Designing a nanobody against a phage protein

A phenylalanine on one of the target's helices is the landmark of this site, a leucine-rich surface bordered by polar and charged residues. The target is a phage protein, or possibly one domain of it, and the binder is a nanobody. All structures and outcomes here are computed predictions, not laboratory measurements.

Target: MKLPTLDELRQQCRIDTEHEDDILLGYLSAAKEKASNYLNRTLYEENVPNDDPNGIEITPVIKLALMLAVGFWYDTRELKKIPQGFYELLSDYRISPMRAK

Starting nanobody: QVQLVESGGGSVQPGGSLRLSCVVSGYTYSVRAMGWFRQVPGKGLEWVSGILWNSGNTYYADSVKGRFTISQDNAKNTVYLQMNSLKPEDTAMYYCAAYVLEPEPNDLYFYWGKGTQVTVSS

Predicted starting complex, target first:
């Protein structure tokens, strides 16, 4: 799936103007980084490159988690917190330690 | 205090349909999203579907896409899961979940219902 768009982020946050687009994109970037770090995977909107086999295409639940996080930070302005349930949504896609050995 | 009450579970033959309902109450701020998880005995929780409350945008796990439909009634703080073309592998305990923004301490809380059993068998 594609990343959340500015139109979708404005709708999530009930914003009528483009005045806060830069802050919304900043929150989206932070949400992507938190998700990517938790998953141990780079998020891709489409095909995962062959040279990044641990990458993941954005799934519906990943997009949902990003939308919730942006909405949370917009409502609370508490950037140091992670909303409860964010990692629970992502947990099924987390790369386990190497099948290792 | 936040409470989630599921209903609509039961037994059905393969190919049948069920409609689950979940009502959230007891919150003082706003519901931001609702969704459904399920658990087969001996396995972890599986996310099934979610809906963003403000936009009505819906999301589905690949395993249920095209068969299940999530919807909302904003006036009643209720989410529905219409489950069509049910298969034996859909047999699970289905849990409603709600993401509620609370002003103190300004957090998005994640609440669970007690679950409703869905059994698909011939």
């Amino acid at each position: 799936m594609k990343l959340p768009t500015l139109d979708e982020l404005r709708q999530q946050c009930r914003i009528d103007t483009e005045h806060e687009d830069d802050i919304l994109l900043g929150y989206l970037s932070a949400a992507k980084e938190k998700a990517s770090n938790y998953l141990n995977r780079t998020l891709y909107e489409e095909n995962v490159p062959n040279d990044d086999p641990n990458g993941i295409e954005i799934t519906p639940v990943i997009k949902l988690a990003l939308m919730l996080a942006v909405g949370f930070w917009y409502d609370t302005r508490e950037l140091k917190k992670i909303p409860q349930g964010f990692y629970e949504l992502l947990s099924d896609y987390r790369i386990s330690p190497m099948r290792a050995k | 205090q936040v409470q989630l009450v599921e209903s609509g579970g039961g037994s059905v033959q393969p190919g049948g349909s069920l409609r689950l309902s979940c009502v959230v109450s007891g919150y003082t701020y706003s519901v931001r999203a609702m969704g459904w998880f399920r658990q087969v005995p001996g396995k972890g929780l599986e996310w099934v579907s979610g809906i963003l409350w403000n936009s009505g945008n819906t999301y589905y796990a690949d395993s249920v896409k095209g068969r299940f439909t999530i919807s909302q009634d904003n006036a009643k703080n209720t989410v529905y899961l219409q489950m069509n073309s049910l298969k034996p592998e859909d047999t699970a305990m289905y849990y409603c979940a709600a993401y509620v923004l609370e002003p103190e301490p300004n957090d998005l809380y994640f609440y669970w219902g007690k679950g409703t059993q869905v059994t698909v068998s011939s």

Numbering is sequential along each chain, with no antibody scheme applied. That phenylalanine is target Phe72, which starts out against the binder's CDR3 loop, while CDR2 covers target Leu64, Met67 and Leu68. Each mutant is built on the best design so far and compared with it.

1. Y99L and P105Y change CDR3, where Tyr99 rests on target Leu68, Gly85 and Leu89, and the Pro105 backbone hydrogen-bonds to target Lys81. Computed binding goes down. No reliable binding geometry emerges, and either mutation could be responsible.

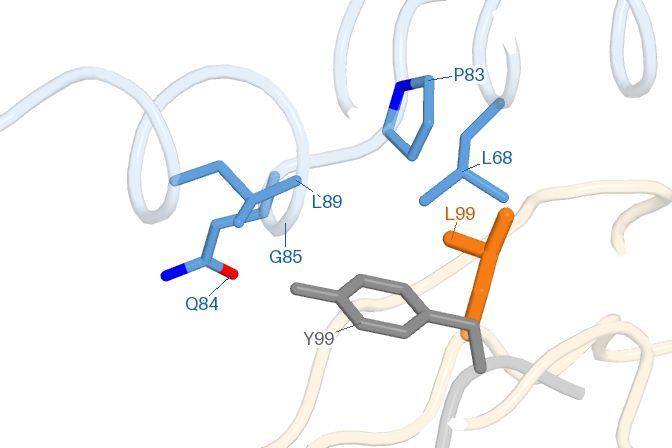
Y99L near target Leu68, Gly85 and Leu89, with the old side chain gray, the new one orange and target residues blue. Dashes in these pictures mark polar contacts in a single prediction; the text goes by what most predictions agree on, which may be fewer bonds.

2. S55A removes the hydroxyl from a CDR2 serine lying against target Gln11. Predicted affinity falls. The mutant cannot be placed with confidence, so it is only an inference that this polar edge prefers a hydroxyl.

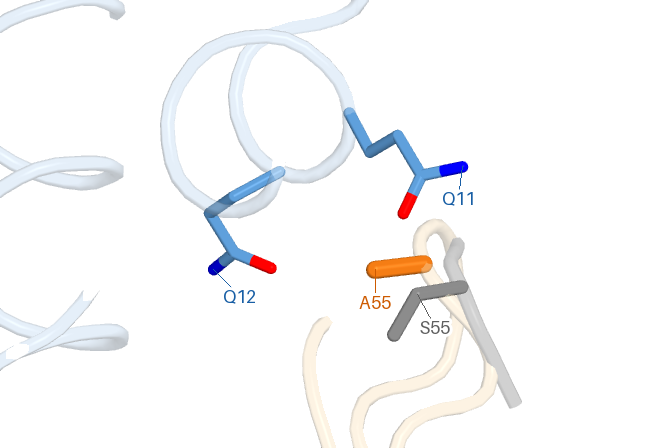
S55A beside target Gln11 and Gln12.

3. Y99R puts arginine where the tyrosine meets target Leu68, Gly85 and Leu89. This mutant scores below the starting design. Its contacts are uncertain, but burying a charge among leucines is probably costly.

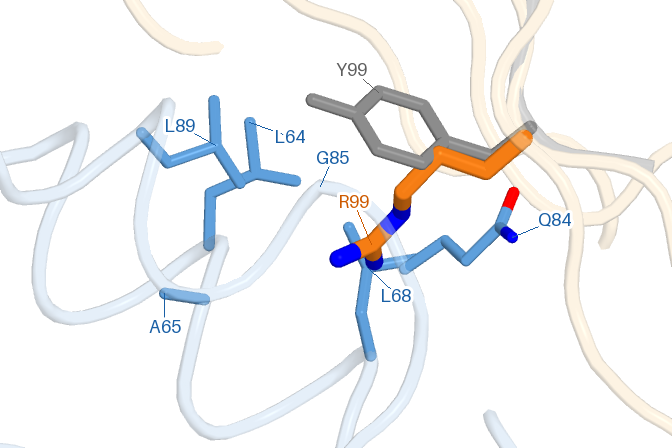
Y99R, overlaid on the earlier pose, near target Leu68, Gly85 and Leu89.

4. R32A truncates the CDR1 arginine that forms a salt bridge with target Asp75. The predicted effect is negative. No dependable pose results, though losing that charge pair is a plausible cause.

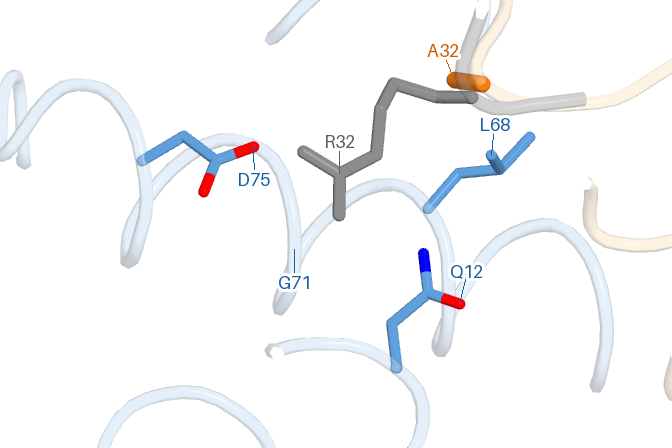
R32A with target Leu68, Gly71 and Asp75.

5. L52R replaces a CDR2 leucine nestled among target Gln12, Leu64, Met67 and Leu68. The mutation is expected to reduce affinity. The complex is poorly defined; a long, charged side chain likely suits this greasy patch badly.

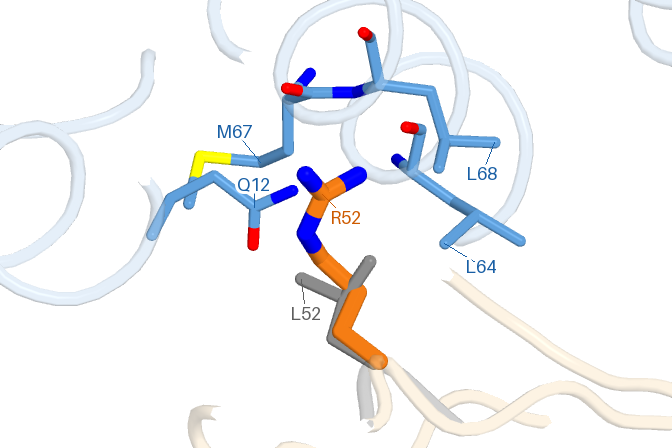
L52R, overlaid on the earlier pose, among target Gln12, Leu64, Met67 and Leu68.

6. A33L enlarges a CDR1 alanine that touches target Leu68. Computed binding drops, leaving the starting sequence as the best design so far. There is no trustworthy structure to inspect, but the space may be too tight for leucine.

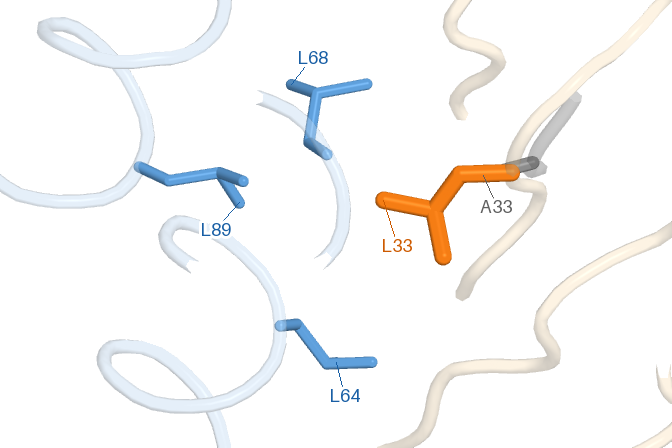
A33L near target Leu64, Leu68 and Leu89.

7. N57L and F110R come together. Asn57 in CDR2 grazes target Glu8 and Gln11, while Phe110 in CDR3 lies on target Gln84 and Gly85. Predicted affinity rises, and both mutations are kept. Leu57 settles against Glu8, and Arg110 forms a salt bridge with target Glu88. Elsewhere, binder Asn106 gains hydrogen bonds to target Glu78 and Lys81, while binder Leu108 loses contact with target Phe72. The salt bridge is an appealing explanation, but neither mutation is tested alone.

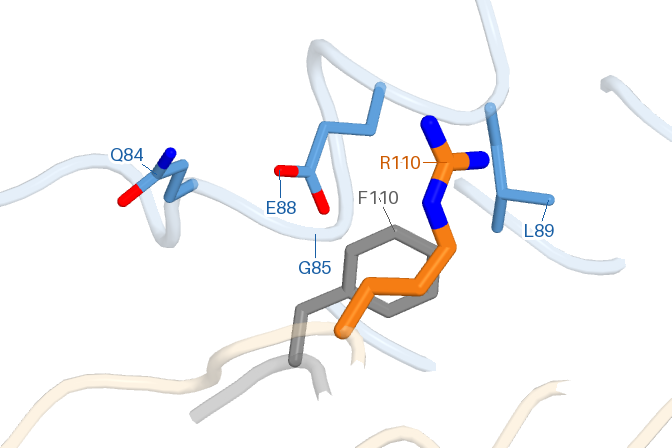
F110R with target Gln84, Gly85, Glu88 and Leu89.

8. Y109K changes a CDR3 tyrosine that leans on target Gln84. Computed binding goes up, so the lysine is carried forward. It makes no lasting target contact itself, but binder Asp107 gains a salt bridge to target Lys81, which loses its hydrogen bonds to the binder backbone at Pro105 and Asn106. The benefit may come indirectly, from a shift in the loop.

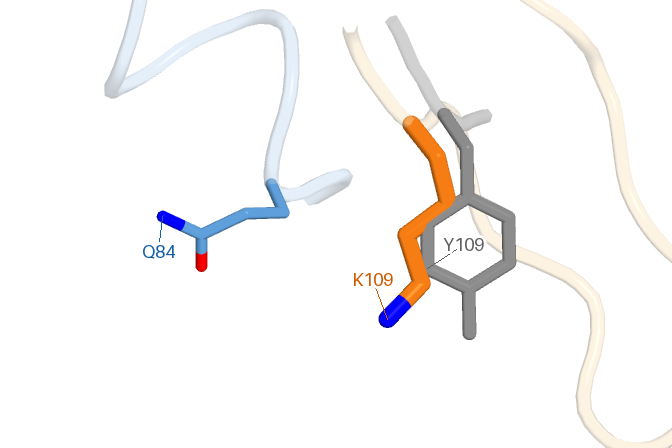
Y109K beside target Gln84.

9. G50R adds a long side chain at a CDR2 glycine that only brushes target Leu64. Predicted affinity falls sharply. No convincing pose is found, perhaps because arginine has neither room nor a charge partner against that leucine.

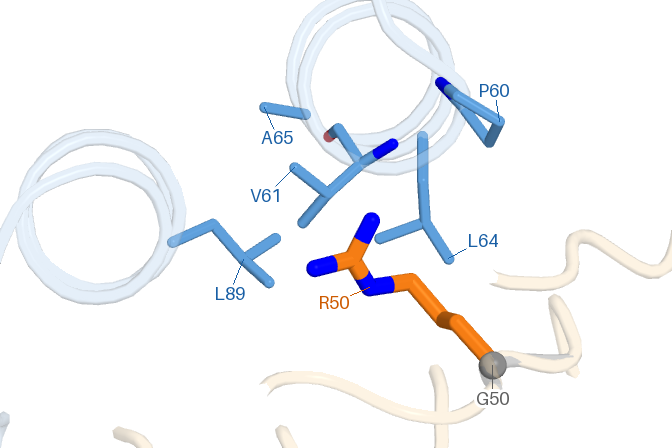
G50R, overlaid on the earlier pose, near target Pro60, Val61 and Leu64.

10. N106D puts an acid at a CDR3 asparagine touching target Phe72, Thr76 and Glu78. Computed binding is about the same, and the mutation is not kept. Aspartate holds the same neighbors despite sharing the charge of Glu78; water may soften the repulsion.

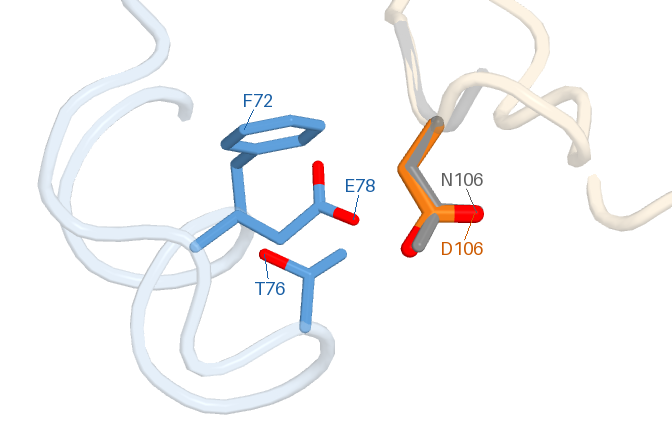
N106D with target Phe72, Thr76 and Glu78.

11. Y59L swaps a CDR2 tyrosine resting on target Lys63 and Leu64. The mutant scores about level with the best design so far, which retains tyrosine. Leucine reaches both residues plus target Pro60, suggesting that nonpolar bulk serves here without a ring.

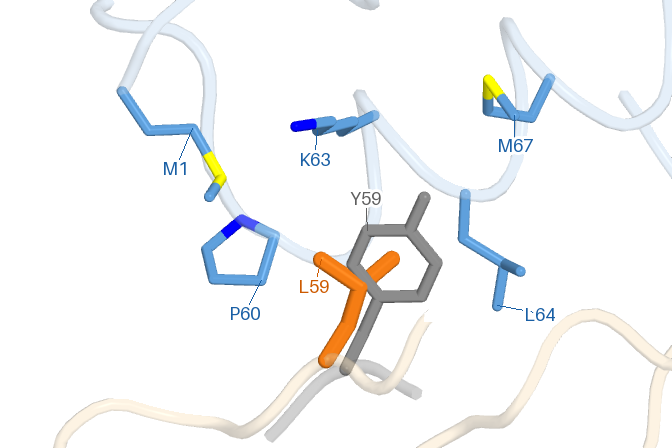
Y59L against target Pro60, Lys63 and Leu64.

12. Y99D and R110N replace the tyrosine now on target Gly85 and Leu89 and the arginine paired with target Glu88. The predicted effect is strongly negative. The binding geometry is unresolved. Burying an acid and giving up a salt bridge could both hurt, and their shares cannot be separated.

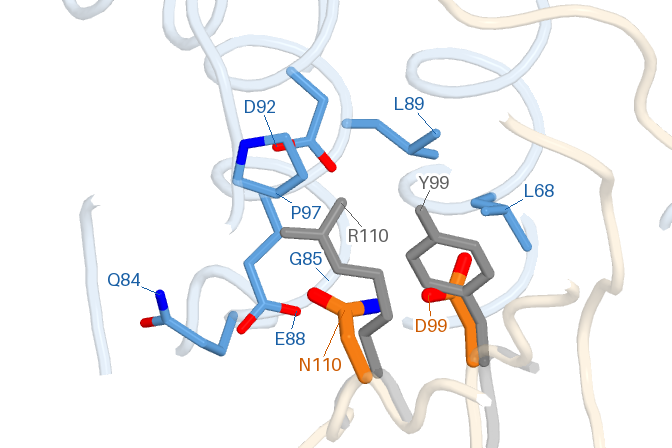
Y99D and R110N, overlaid on the earlier pose, near target Gly85, Glu88 and Leu89.

13. L52H alters the leucine that currently contacts target Gln12, Met67 and Leu68. Computed binding goes down. Histidine keeps those neighbors, reaches target Leu64 and hydrogen-bonds to Gln12, so the contacts alone do not explain the loss. As with arginine, the cost may lie in stripping water from a polar group.

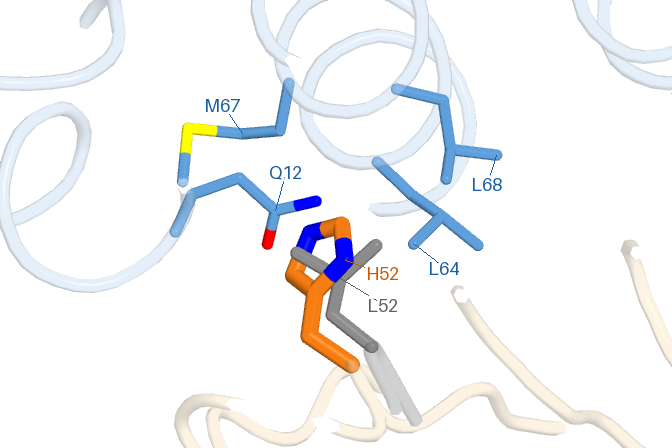
L52H among target Gln12, Leu64, Met67 and Leu68.

14. Y29F takes the hydroxyl off a CDR1 tyrosine with no persistent target contact. Predicted affinity is essentially unchanged, and tyrosine stays. Phenylalanine does not engage the target either, which probably explains the indifference.

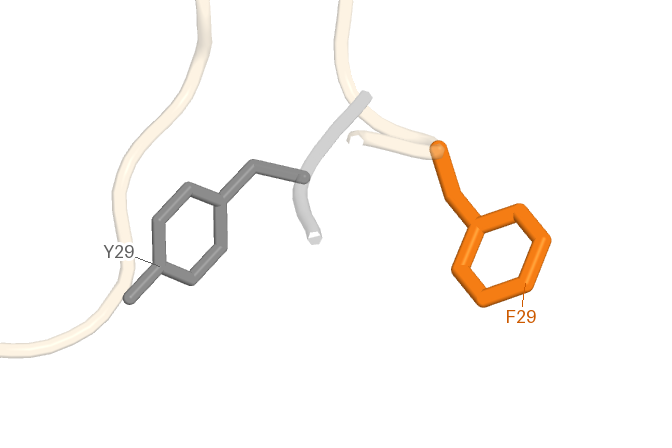
Y29F, with the old binder overlaid on the new pose and no target residue close enough to draw.

15. L101F and N106D pair up in CDR3, where Leu101 touches target Phe72 and Asn106 touches target Phe72, Thr76 and Glu78. The predicted effect is neutral, and neither is adopted. Phe101 meets both Phe72 and Thr76, while Asp106 again sits near the like-charged Glu78. Since N106D alone changes little, the larger ring seems to add little too.

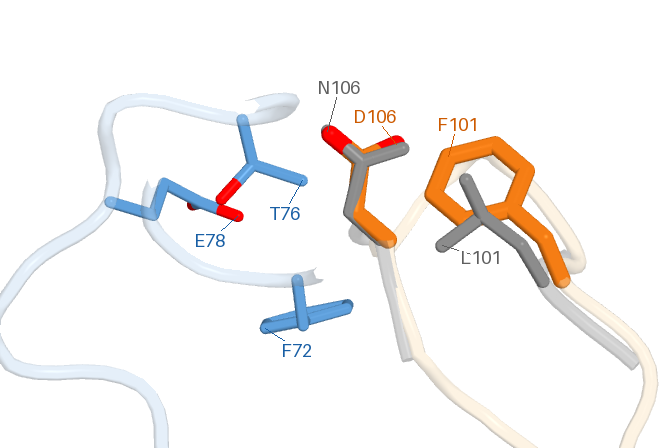
L101F and N106D with target Phe72, Thr76 and Glu78.

16. Y99I puts a branched aliphatic residue where tyrosine meets target Gly85 and Leu89. Computed binding holds roughly steady, and Tyr99 remains. Isoleucine keeps the Leu89 contact, so hydrophobic character may matter more than the ring. That casts suspicion on P105Y in the first mutant, although leucine has a different shape and the background has changed.

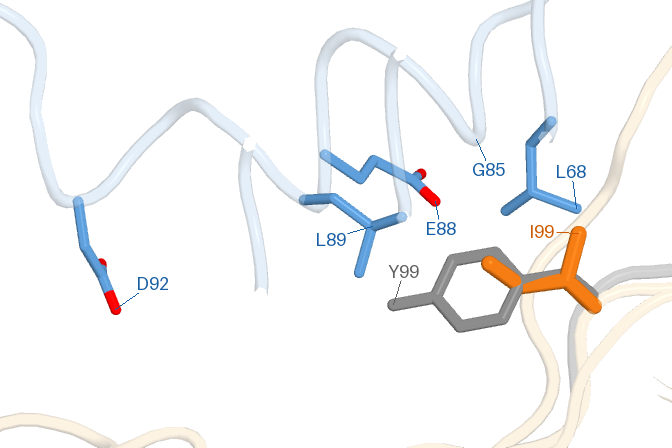
Y99I near target Leu68, Gly85 and Leu89.

17. I51L reshapes a CDR2 isoleucine in marginal contact with target Leu64. Predicted affinity hardly moves, so isoleucine is retained. Leucine has no stable target contact, consistent with a position that contributes little directly.

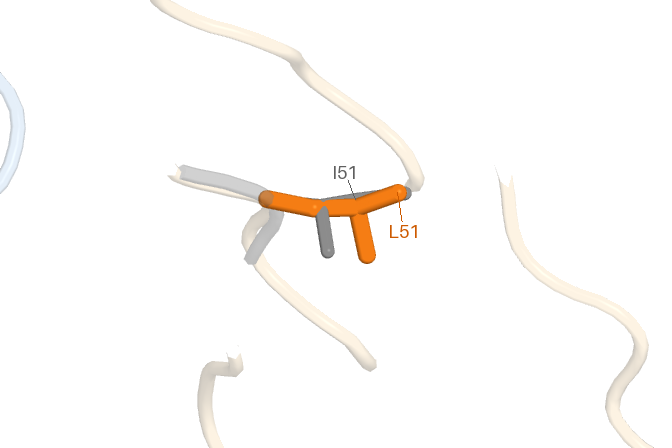
I51L, with no target residue near enough to show.

18. L57F introduces a ring at the CDR2 leucine lying against target Glu8. The mutation is expected to enhance affinity and is kept. Phe57 still touches Glu8 and extends to target Gln11 and Met67. Its broad face likely covers the methionine and the nonpolar stems of the other side chains better than leucine can.

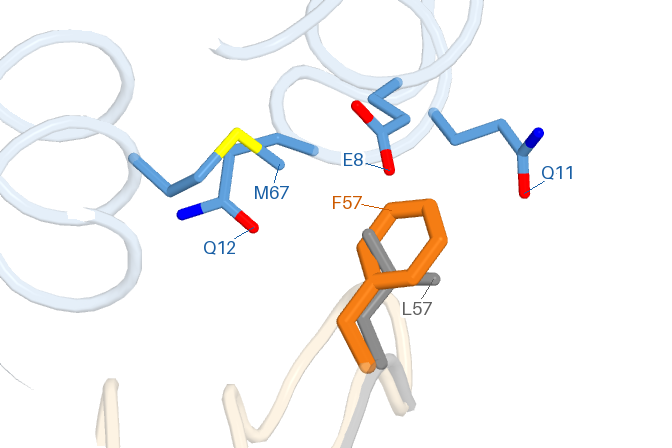
L57F with target Glu8, Gln11, Gln12 and Met67.

The best design overall carries N57F, Y109K and F110R. Its predicted binding is far above that of the start, and its interface is modelled with confidence.

Final nanobody: QVQLVESGGGSVQPGGSLRLSCVVSGYTYSVRAMGWFRQVPGKGLEWVSGILWNSGFTYYADSVKGRFTISQDNAKNTVYLQMNSLKPEDTAMYYCAAYVLEPEPNDLKRYWGKGTQVTVSS

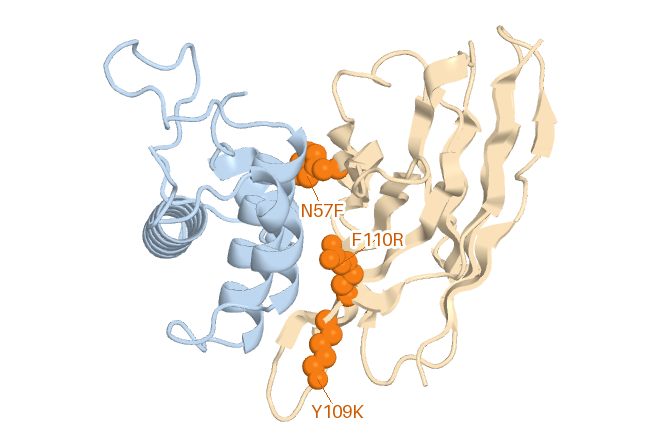
The final complex, with the target pale blue, the binder pale orange and side chains that differ from the start as orange spheres.

For this target, the predictions favor a nonpolar center. Binder Leu52 covers target Leu64, Met67 and Leu68, a small Ala33 fits against Leu68, and a hydrophobic residue at binder position 99, tyrosine or isoleucine, meets target Leu89. Alongside, phenylalanine is preferred to leucine at binder position 57, while tyrosine or leucine serves at 59. Binder Trp47 lies on target Pro60 and Val61, and binder Leu101 and Leu108 meet target Phe72, though Trp47 and Leu108 are never varied.

Around the rim, the favored design pairs opposite charges: binder Arg32 with target Asp75, binder Asp107 with target Lys81, and binder Arg110 with target Glu88. Lysine is preferred to tyrosine at binder position 109, apparently indirectly. On the binder, the predictions argue against charge at 99, arginine or histidine at 52, bulky replacements for Ala33 or Gly50, and trimming Arg32 or Ser55 to alanine.